Biochemist: A loop glutamine, flanked by lysines on one side and a leucine patch with an acidic rim on the other, marks this site on nucleoid-associated protein MARTH_orf159 from Metamycoplasma arthritidis. The binder is an antibody Fv.

The target is: MNINEMLKKAKRLQAEMEVEEKEIAKKEFVVKKQGIKVVMLGTRKIKTIEISPALIDPEDPELVQDLVMLAINEAIDIIDEEYDELGDKYSNTSI

The starting Fv is: VH: QVQLVQSGAEVKKPGSSVKVSCKASGGTINDYFVHWVRQAPGQGLEWIGRIIPELDRTNYNQKFKGRATITADKSTSTAYMELSSLRSEDTAVYYCAREIFDIVNYLAYWGQGTLVTVSS VL: QIQLTQSPSSLSASVGDRVTITCSASSSISALYWYQQKPGKAPKAWIYYASNLESGVPSRFSGSGSGTDYTLTISSLQPEDFATYYCQQSDRRPLTFGGGTKVEIK

Backbone model:
């Protein structure tokens, strides 16, 4: 493969990766914890947070805070894995 | 389905402590609130407290605060309730119970109960 | 804490009778649950959010109510329905239960 063919292949692979990145960005990622539901987009923007009223207690506000944080961080981890898997897919073409 | 299996019956002297275990089989307790509820002979149900093992976070009925300690071991999916300074009024069947998702404070699954008898 | 008062504390009825059990809360609540307990056994989850039957609960059971006043109804009592029924509020800690209603065959 000559240098010009290698450059065309690299440009094509970059364009393919960008399309797949845009598809991940549109996906919804749902995480549930006890009484909590978080919907996050692949852009890592939060779409919705649902909290059961039965979790809301003025004498223990930290419970809701901890469960929401746990759900959000898990959603971010799931999305990070999606992008890592995409990067791995295209790294096999480095030869 | 999840089953909650509790430790066996105990006979205790006043002033001592008891530790009751609650092990999940066919499922886990790690992501759920696990509650402890007792029932004295011929009487109703009384809530002791709860734990969510994932956060190691507990809440207690004020009546038992200072005497009850609820813990969990996530590696074995086992919850524990320890009650200290036992009195004859603590004679009861002690139950563990687990919630299900989306229905908070609903005791969907119950252990078989553990009879604790406090007598001299 | 929220006190739950069940009525009656006990009742005797014949197979086929319609049975109604009430649970009154000392202040308004939004989540009330029911449990069935047979002698020597652990309680079983029975009704959640006042009116939703737990899996395996016969359709002759129903629940209703809101605010402070809740009911459990058995439309046609069967031999296997003899048990003590407890209501539970889930709105505030400590979680509290009603005193129970014992249903016996006459």
């Amino acid at each position: 493969m000559n240098i010009n063919e290698m450059l065309k292949k690299a440009k094509r692979l970059q364009a393919e990766m960008e399309v797949e990145e845009k598809e991940i960005a549109k996906k919804e990622f749902v995480v549930k914890k006890q009484g909590i539901k978080v919907v996050m987009l692949g852009t890592r923007k939060i779409k919705t947070i649902e909290i059961s009223p039965a979790l809301i207690d003025p004498e223990d506000p930290e419970l809701v805070q901890d469960l929401v944080m746990l759900a959000i961080n898990e959603a971010i981890d799931i999305i990070d894995e999606e992008y890592d898997e995409l990067g791995d897919k295209y790294s096999n073409t480095s030869i | 389905q999840v089953q909650l299996v509790q430790s066996g019956a105990e006979v205790k002297k006043p002033g001592s402590s008891v530790k009751v275990s609650c092990k999940a089989s066919g499922g886990t307790i790690n992501d759920y609130f696990v509650h402890w509820v007792r029932q004295a002979p011929g009487q109703g149900l009384e809530w002791i407290g709860r734990i969510i093992p994932e956060l190691d976070r507990t809440n207690y009925n004020q009546k038992f605060k200072g005497r009850a300690t609820i813990t969990a071991d996530k590696s074995t999916s086992t919850a524990y309730m320890e009650l200290s300074s036992l009195r004859s009024e603590d004679t009861a069947v002690y139950y563990c119970a687990r919630e299900i998702f989306d229905i908070v404070n609903y005791l969907a699954y119950w252990g078989q109960g553990t009879l604790v008898t406090v007598s001299s | 804490q929220i006190q739950l008062t069940q009525s009656p504390s006990s009742l005797s009825a014949s197979v086929g009778d319609r049975v109604t059990i009430t649970c009154s809360a000392s202040s308004s609540i939004s989540a009330l649950y029911w449990y069935q307990q047979k002698p020597g056994k652990a309680p079983k989850a029975w009704i959640y959010y006042a009116s939703n039957l737990e899996s395996g609960v016969p359709s002759r059971f129903s629940g209703s109510g809101s605010g402070t006043d809740y009911t459990l109804t058995i439309s046609s009592l069967q031999p296997e329905d003899f048990a003590t029924y407890y209501c539970q509020q889930s709105d505030r800690r400590p979680l509290t239960f009603g005193g129970g209603t014992k249903v016996e065959i006459k």

Structural biologist: That glutamine is target Gln34. Numbering runs sequentially along each chain, and I call binder residues heavy-chain or light-chain; the rest belong to the target. All structures and effects here are computed predictions, not measurements. The template is the best design so far, on which each mutant is built.

Biochemist: Is heavy-chain Asp102Ala a gain, a loss or neutral for binding?

Structural biologist: A predicted loss. The aspartate, in CDR-H3, forms a salt bridge with target Lys32. Alanine has no charge to offer and keeps no lasting contact.

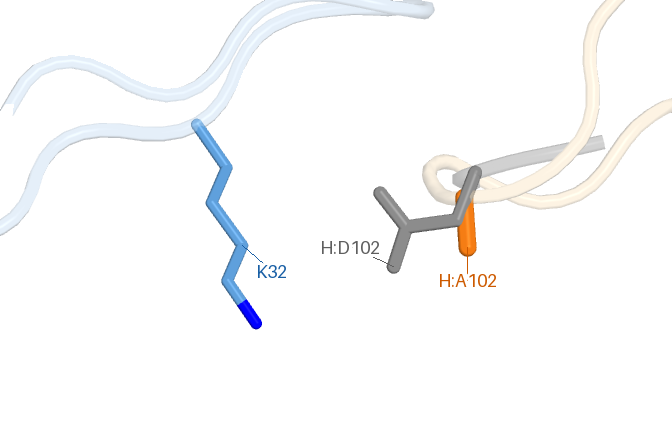
Heavy-chain Asp102Ala beside target Lys32, with the old side chain gray, the new one orange and the target blue. The close-ups each come from a single predicted structure, whose polar contacts are dashed; the description keeps to bonds found in a majority of the models.

Biochemist: Is heavy-chain Glu54Ile an upgrade over the template?

Structural biologist: Yes, a predicted upgrade, and it becomes the template. This CDR-H2 position gives up a salt bridge to target Lys33 but still rests against Leu70. A nonpolar neighbor apparently suits that leucine enough to outweigh the loss.

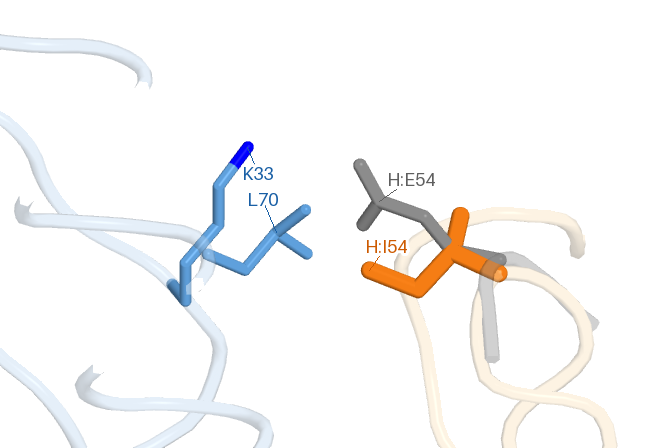
Heavy-chain Glu54Ile with target Lys33 and Leu70.

Biochemist: Would binding suffer with heavy-chain Ile100Thr?

Structural biologist: Yes, it is expected to. The backbone hydrogen bond to target Gln34 survives, but heavy-chain Asp102 and Val104 lose contact with that glutamine, and heavy-chain Phe33 leaves target Leu55. A larger, more hydrophobic side chain may support the loop's shape.

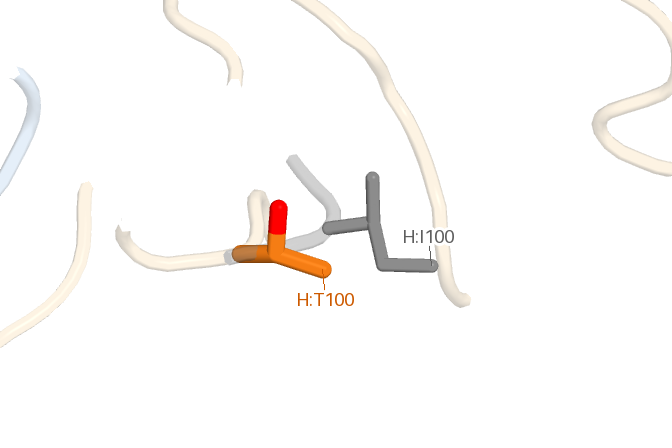
The heavy-chain Ile100Thr replacement.

Biochemist: Would heavy-chain Asp102Glu with light-chain Arg93Ser make the binder better?

Structural biologist: Probably not; the prediction is worse. The longer glutamate only grazes target Lys32, and serine loses the arginine's salt bridge to Asp57. A new bridge from heavy-chain Asp31 to target Lys33 does not compensate. Either replacement could be responsible.

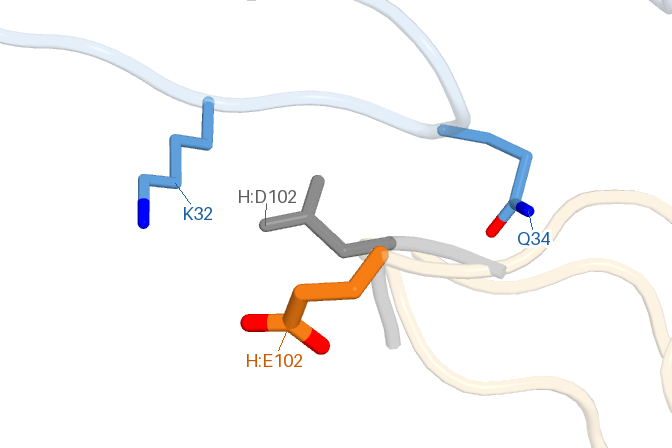
Heavy-chain Asp102Glu with target Lys32 and Gln34.

Biochemist: How would you label heavy-chain Phe101Asn: gain, loss or neutral?

Structural biologist: A computed loss. The ring lies against target Lys32, Lys33 and Gln34. Asparagine trades that packing for a hydrogen bond to Gln34, while neighboring CDR-H3 residues lose theirs. The lysines' hydrocarbon stems probably favor a nonpolar partner.

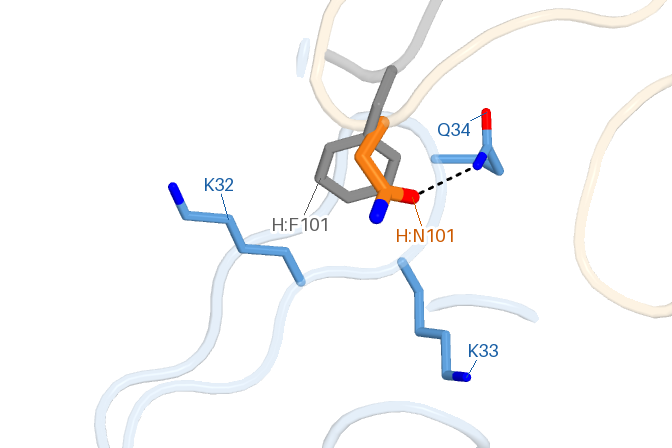
Heavy-chain Phe101Asn with target Lys32, Lys33 and Gln34.

Biochemist: Are heavy-chain Phe33Tyr and Val104Thr together an upgrade?

Structural biologist: No, a large predicted downgrade. In the template, the phenylalanine contacts target Gln34, Leu55 and Leu63, and the valine meets Gln34, Ala54 and Leu55. Hydroxyl groups may be unwelcome on this mostly nonpolar surface, but the mutant cannot be placed reliably.

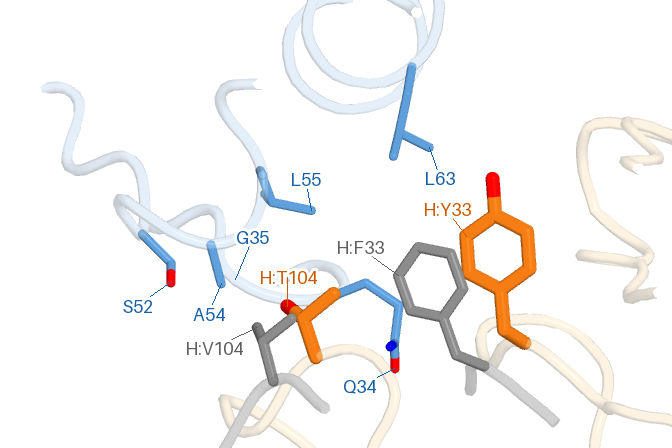
Heavy-chain Val104Thr and Phe33Tyr with target Gln34, Ala54, Leu55 and Leu63.

Biochemist: Would binding suffer with heavy-chain Ile52Leu and Arg57Asn?

Structural biologist: No, it is predicted to hold about steady, and the template stays. The arginine's salt bridges to target Asp60, Glu62 and Asp66 give way to a hydrogen bond with Asp60, while leucine settles against Leu67, which isoleucine only brushes. These changes may offset each other.

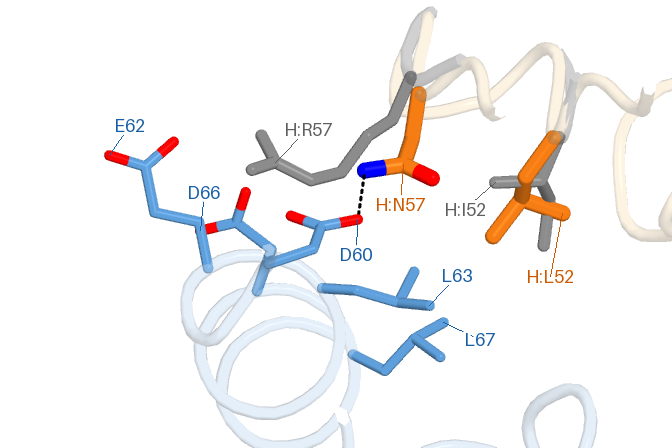
Heavy-chain Arg57Asn and Ile52Leu with target Asp60, Glu62, Leu63, Asp66 and Leu67.

Biochemist: Would heavy-chain Phe33Met and Ile103Ser improve the binder?

Structural biologist: Probably not; it looks far worse in the prediction, with no trustworthy placement. The isoleucine hardly reaches target Gln34, so I suspect the loss of the ring against Leu55 and Leu63, though the pair cannot establish that.

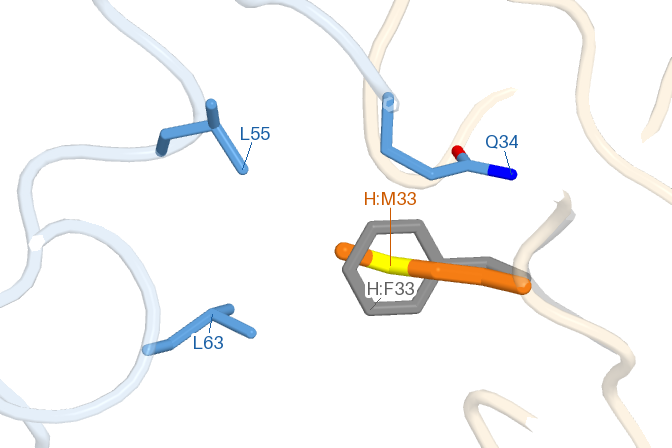
Heavy-chain Phe33Met with target Gln34, Leu55 and Leu63.

Biochemist: Gain, loss or neutral for heavy-chain Asn59His plus Phe101Met?

Structural biologist: A predicted gain, and both enter the template. Histidine keeps the hydrogen bond to target Asp60. Methionine still lies along Lys32 and Lys33, and its backbone now hydrogen-bonds with Gln34 and Gly35. Its flexibility may let the loops meet more closely, but the credit belongs to the pair.

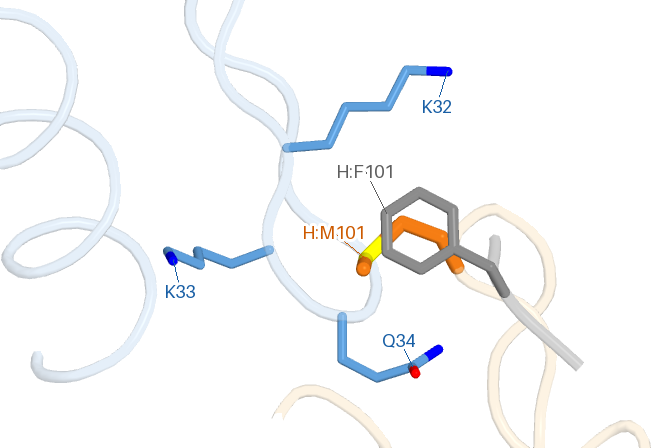
Heavy-chain Phe101Met with target Lys32, Lys33 and Gln34.

Biochemist: Is heavy-chain Phe33Leu with light-chain Ser90Trp an upgrade?

Structural biologist: No, a steep computed downgrade. Leucine keeps target Gln34 but loses Leu63, and tryptophan finds no stable contact where serine skims Ala54. Heavy-chain Glu99 and Ile100 also lose their hydrogen bonds to Gln34. Either the missing ring or the added bulk could disturb the fit.

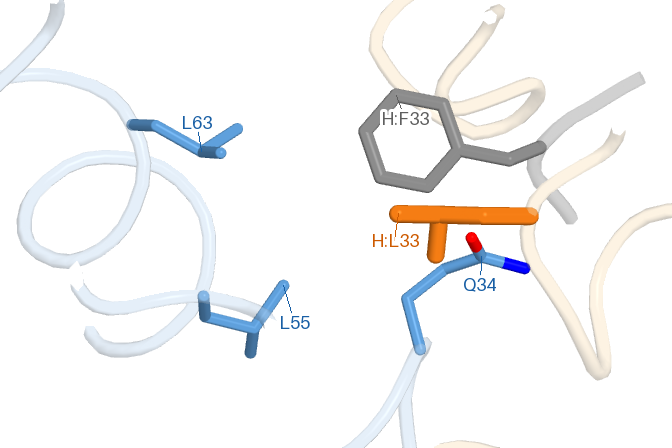
Heavy-chain Phe33Leu with target Gln34, Leu55 and Leu63.

Biochemist: Would binding suffer with heavy-chain Tyr32Ser and Ile54Trp plus light-chain Arg93His?

Structural biologist: Yes, severely, by prediction. Tryptophan may crowd target Leu70, and mostly neutral histidine is unlikely to sustain the arginine's salt bridges to Asp57 and Glu59. The tyrosine only grazes Gln34. Without a dependable model of this complex, the cause stays open.

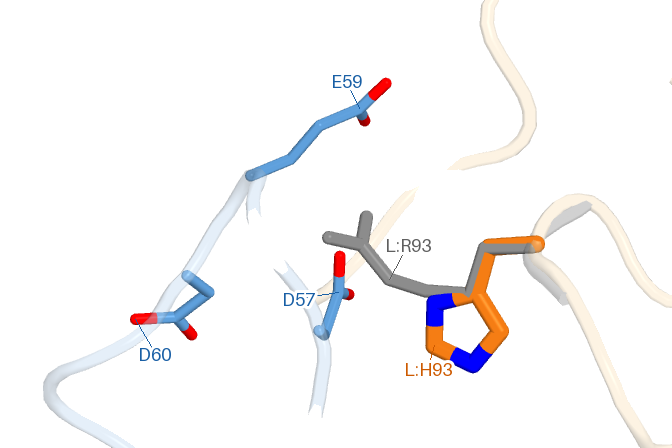
Light-chain Arg93His, laid onto the template's pose, with target Asp57, Glu59 and Asp60.

Biochemist: Would heavy-chain Leu55Ile, Glu99Leu and Met101Leu make a better binder?

Structural biologist: Probably not; the modelled result is far worse, and the antibody shifts. Heavy-chain Leu55 spans target Asp66, Leu67 and Leu70, whereas isoleucine reaches only Leu67. Both new leucines lose their predecessors' hold on the Gln34 loop. Shape seems to matter as well as hydrophobicity.

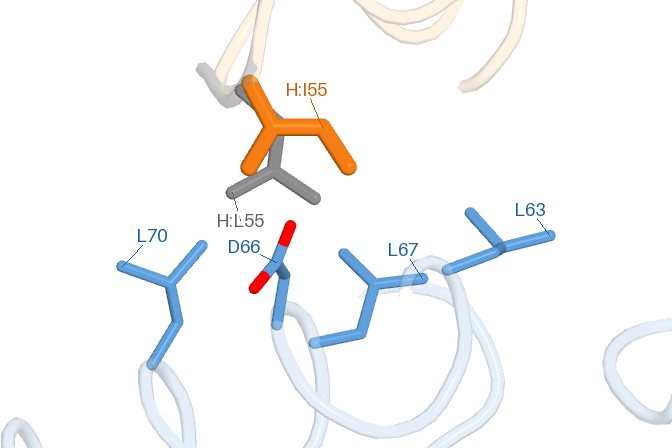
Heavy-chain Leu55Ile with target Leu63, Asp66, Leu67 and Leu70.

Biochemist: Label heavy-chain Glu99Pro and Ile103Ala with light-chain Ser90Gly: gain, loss or neutral?

Structural biologist: A predicted gain, and all three join the template. Proline gives up the glutamate's hydrogen bond to target Gln34, and the other two positions remain marginal. However, the heavy-chain Phe33 backbone now bonds to Gln34, and heavy-chain Val104 exchanges contact with Ala54 for Gln34. The benefit may come from loop shape, with no single replacement isolated.

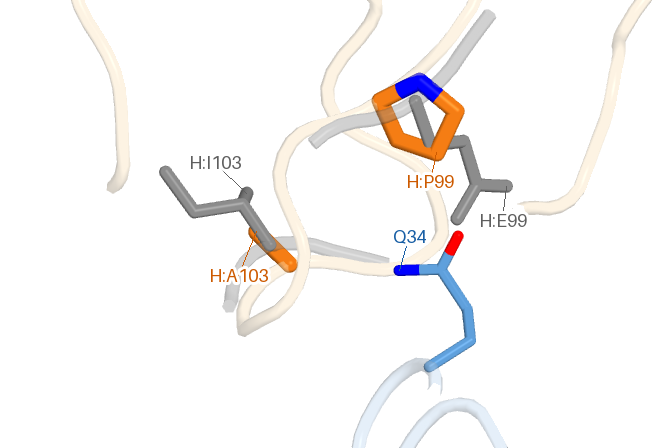
Heavy-chain Glu99Pro and Ile103Ala with target Gln34.

Biochemist: Is heavy-chain Ile100Tyr an upgrade?

Structural biologist: No, a predicted sideways move, so isoleucine stays. Both bond to target Gln34 through the backbone. Tyrosine perhaps supplies supporting bulk that threonine lacks.

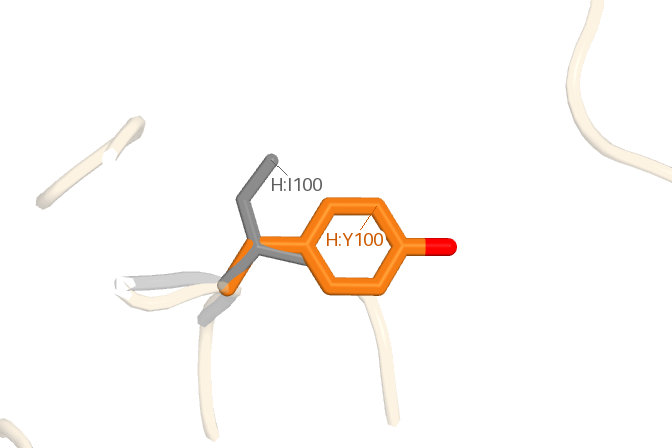
The heavy-chain Ile100Tyr replacement.

Biochemist: Would binding suffer with heavy-chain Met101Asn?

Structural biologist: Yes, predicted binding weakens. Asparagine still touches target Lys32 and hydrogen-bonds with Gln34 and Gly35, but the packing against Lys33 disappears. That again suggests a need for nonpolar contact along the lysines.

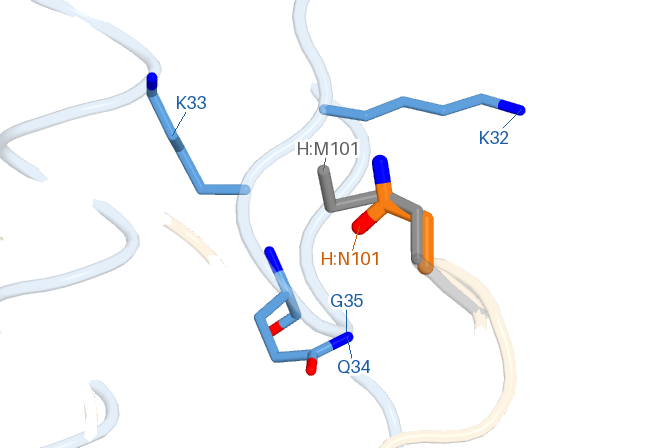
Heavy-chain Met101Asn with target Lys32, Lys33, Gln34 and Gly35.

Biochemist: Would heavy-chain Phe33Ser make the binder better?

Structural biologist: Probably not; it is computed to be far worse. Serine keeps the backbone bond to target Gln34 and adds a side-chain hydrogen bond, but loses the packing against Gln34 and Leu63. As a lone replacement, it is the clearest evidence that this CDR-H1 ring matters.

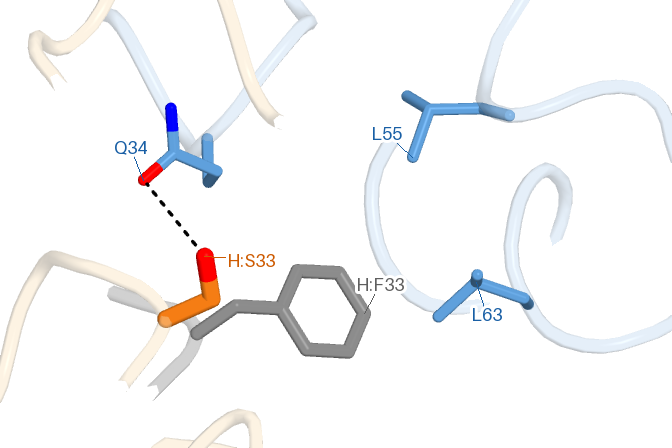
Heavy-chain Phe33Ser with target Gln34, Leu55 and Leu63.

Biochemist: Are heavy-chain Leu55Ile, His59Asn and Val104Asp a gain, a loss or neutral?

Structural biologist: A large predicted loss, with no credible arrangement of the complex. Aspartate would put a charge where valine meets target Gln34 and Leu55, which is probably costly. The other replacements could also disturb the template's contacts with Asp60 and around Leu67.

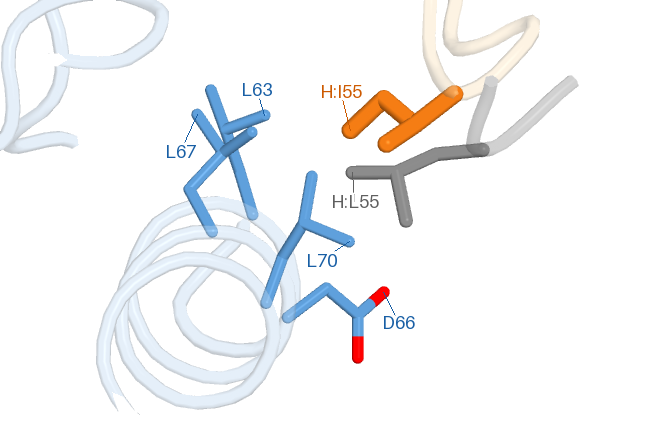
Heavy-chain Leu55Ile with target Leu63, Asp66, Leu67 and Leu70.

Biochemist: Are heavy-chain Phe33Met and Ala103Val an upgrade?

Structural biologist: No, a large modelled downgrade. Methionine touches target Gln34 but loses the backbone bond to it and the contact with Leu63. Valine lacks even alanine's faint contact, and heavy-chain Ile100 and Met101 lose their bonds to Gln34. This fits a need for the ring, although valine may contribute.

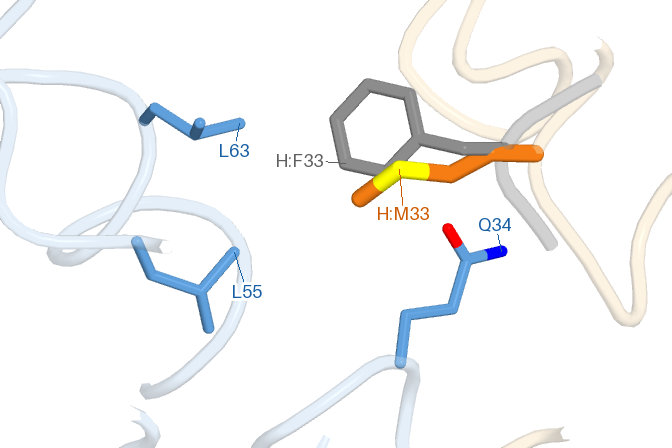
Heavy-chain Phe33Met with target Gln34, Leu55 and Leu63.

Biochemist: Which design is best overall?

Structural biologist: The one carrying heavy-chain Glu54Ile, Asn59His, Glu99Pro, Phe101Met and Ile103Ala with light-chain Ser90Gly. Its predicted binding is far better than the start's, with moderate confidence in the interface.

Its sequence is: VH: QVQLVQSGAEVKKPGSSVKVSCKASGGTINDYFVHWVRQAPGQGLEWIGRIIPILDRTHYNQKFKGRATITADKSTSTAYMELSSLRSEDTAVYYCARPIMDAVNYLAYWGQGTLVTVSS VL: QIQLTQSPSSLSASVGDRVTITCSASSSISALYWYQQKPGKAPKAWIYYASNLESGVPSRFSGSGSGTDYTLTISSLQPEDFATYYCQQGDRRPLTFGGGTKVEIK

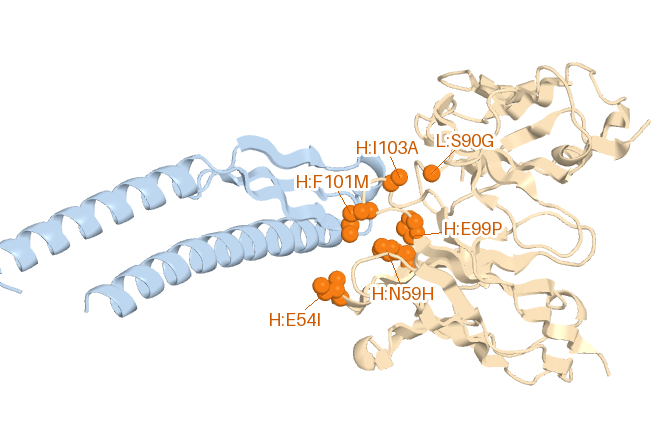
The whole final complex, with the target pale blue, the binder pale orange and side chains that differ from the start as orange spheres.

Biochemist: So what does this target want from a binder?

Structural biologist: The predictions favor surrounding target Gln34 with backbone hydrogen bonds, from heavy-chain positions 33, 100 and 101, backed by nonpolar packing. Heavy-chain Phe33 covers Gln34 and Leu63, heavy-chain Met101 lies along the lysines, and heavy-chain Val104 meets target Leu55. Heavy-chain Ile54 and Leu55 supply aliphatic contact around target Leu70, and heavy-chain position 100 seems to need bulk.

At the edges, they favor heavy-chain Asp102 against target Lys32. Light-chain Arg93 and heavy-chain Arg57 and His59 face the acidic rim, although heavy-chain Arg57Asn is tolerated alongside heavy-chain Ile52Leu.

They disfavor removing the heavy-chain Asp102 charge or putting small polar residues at heavy-chain positions 33, 100 and 101. Polarity at heavy-chain 104 and isoleucine at heavy-chain 55 also look risky, though they appear only in combinations. Every mutant that replaces heavy-chain Phe33 is predicted to be far worse.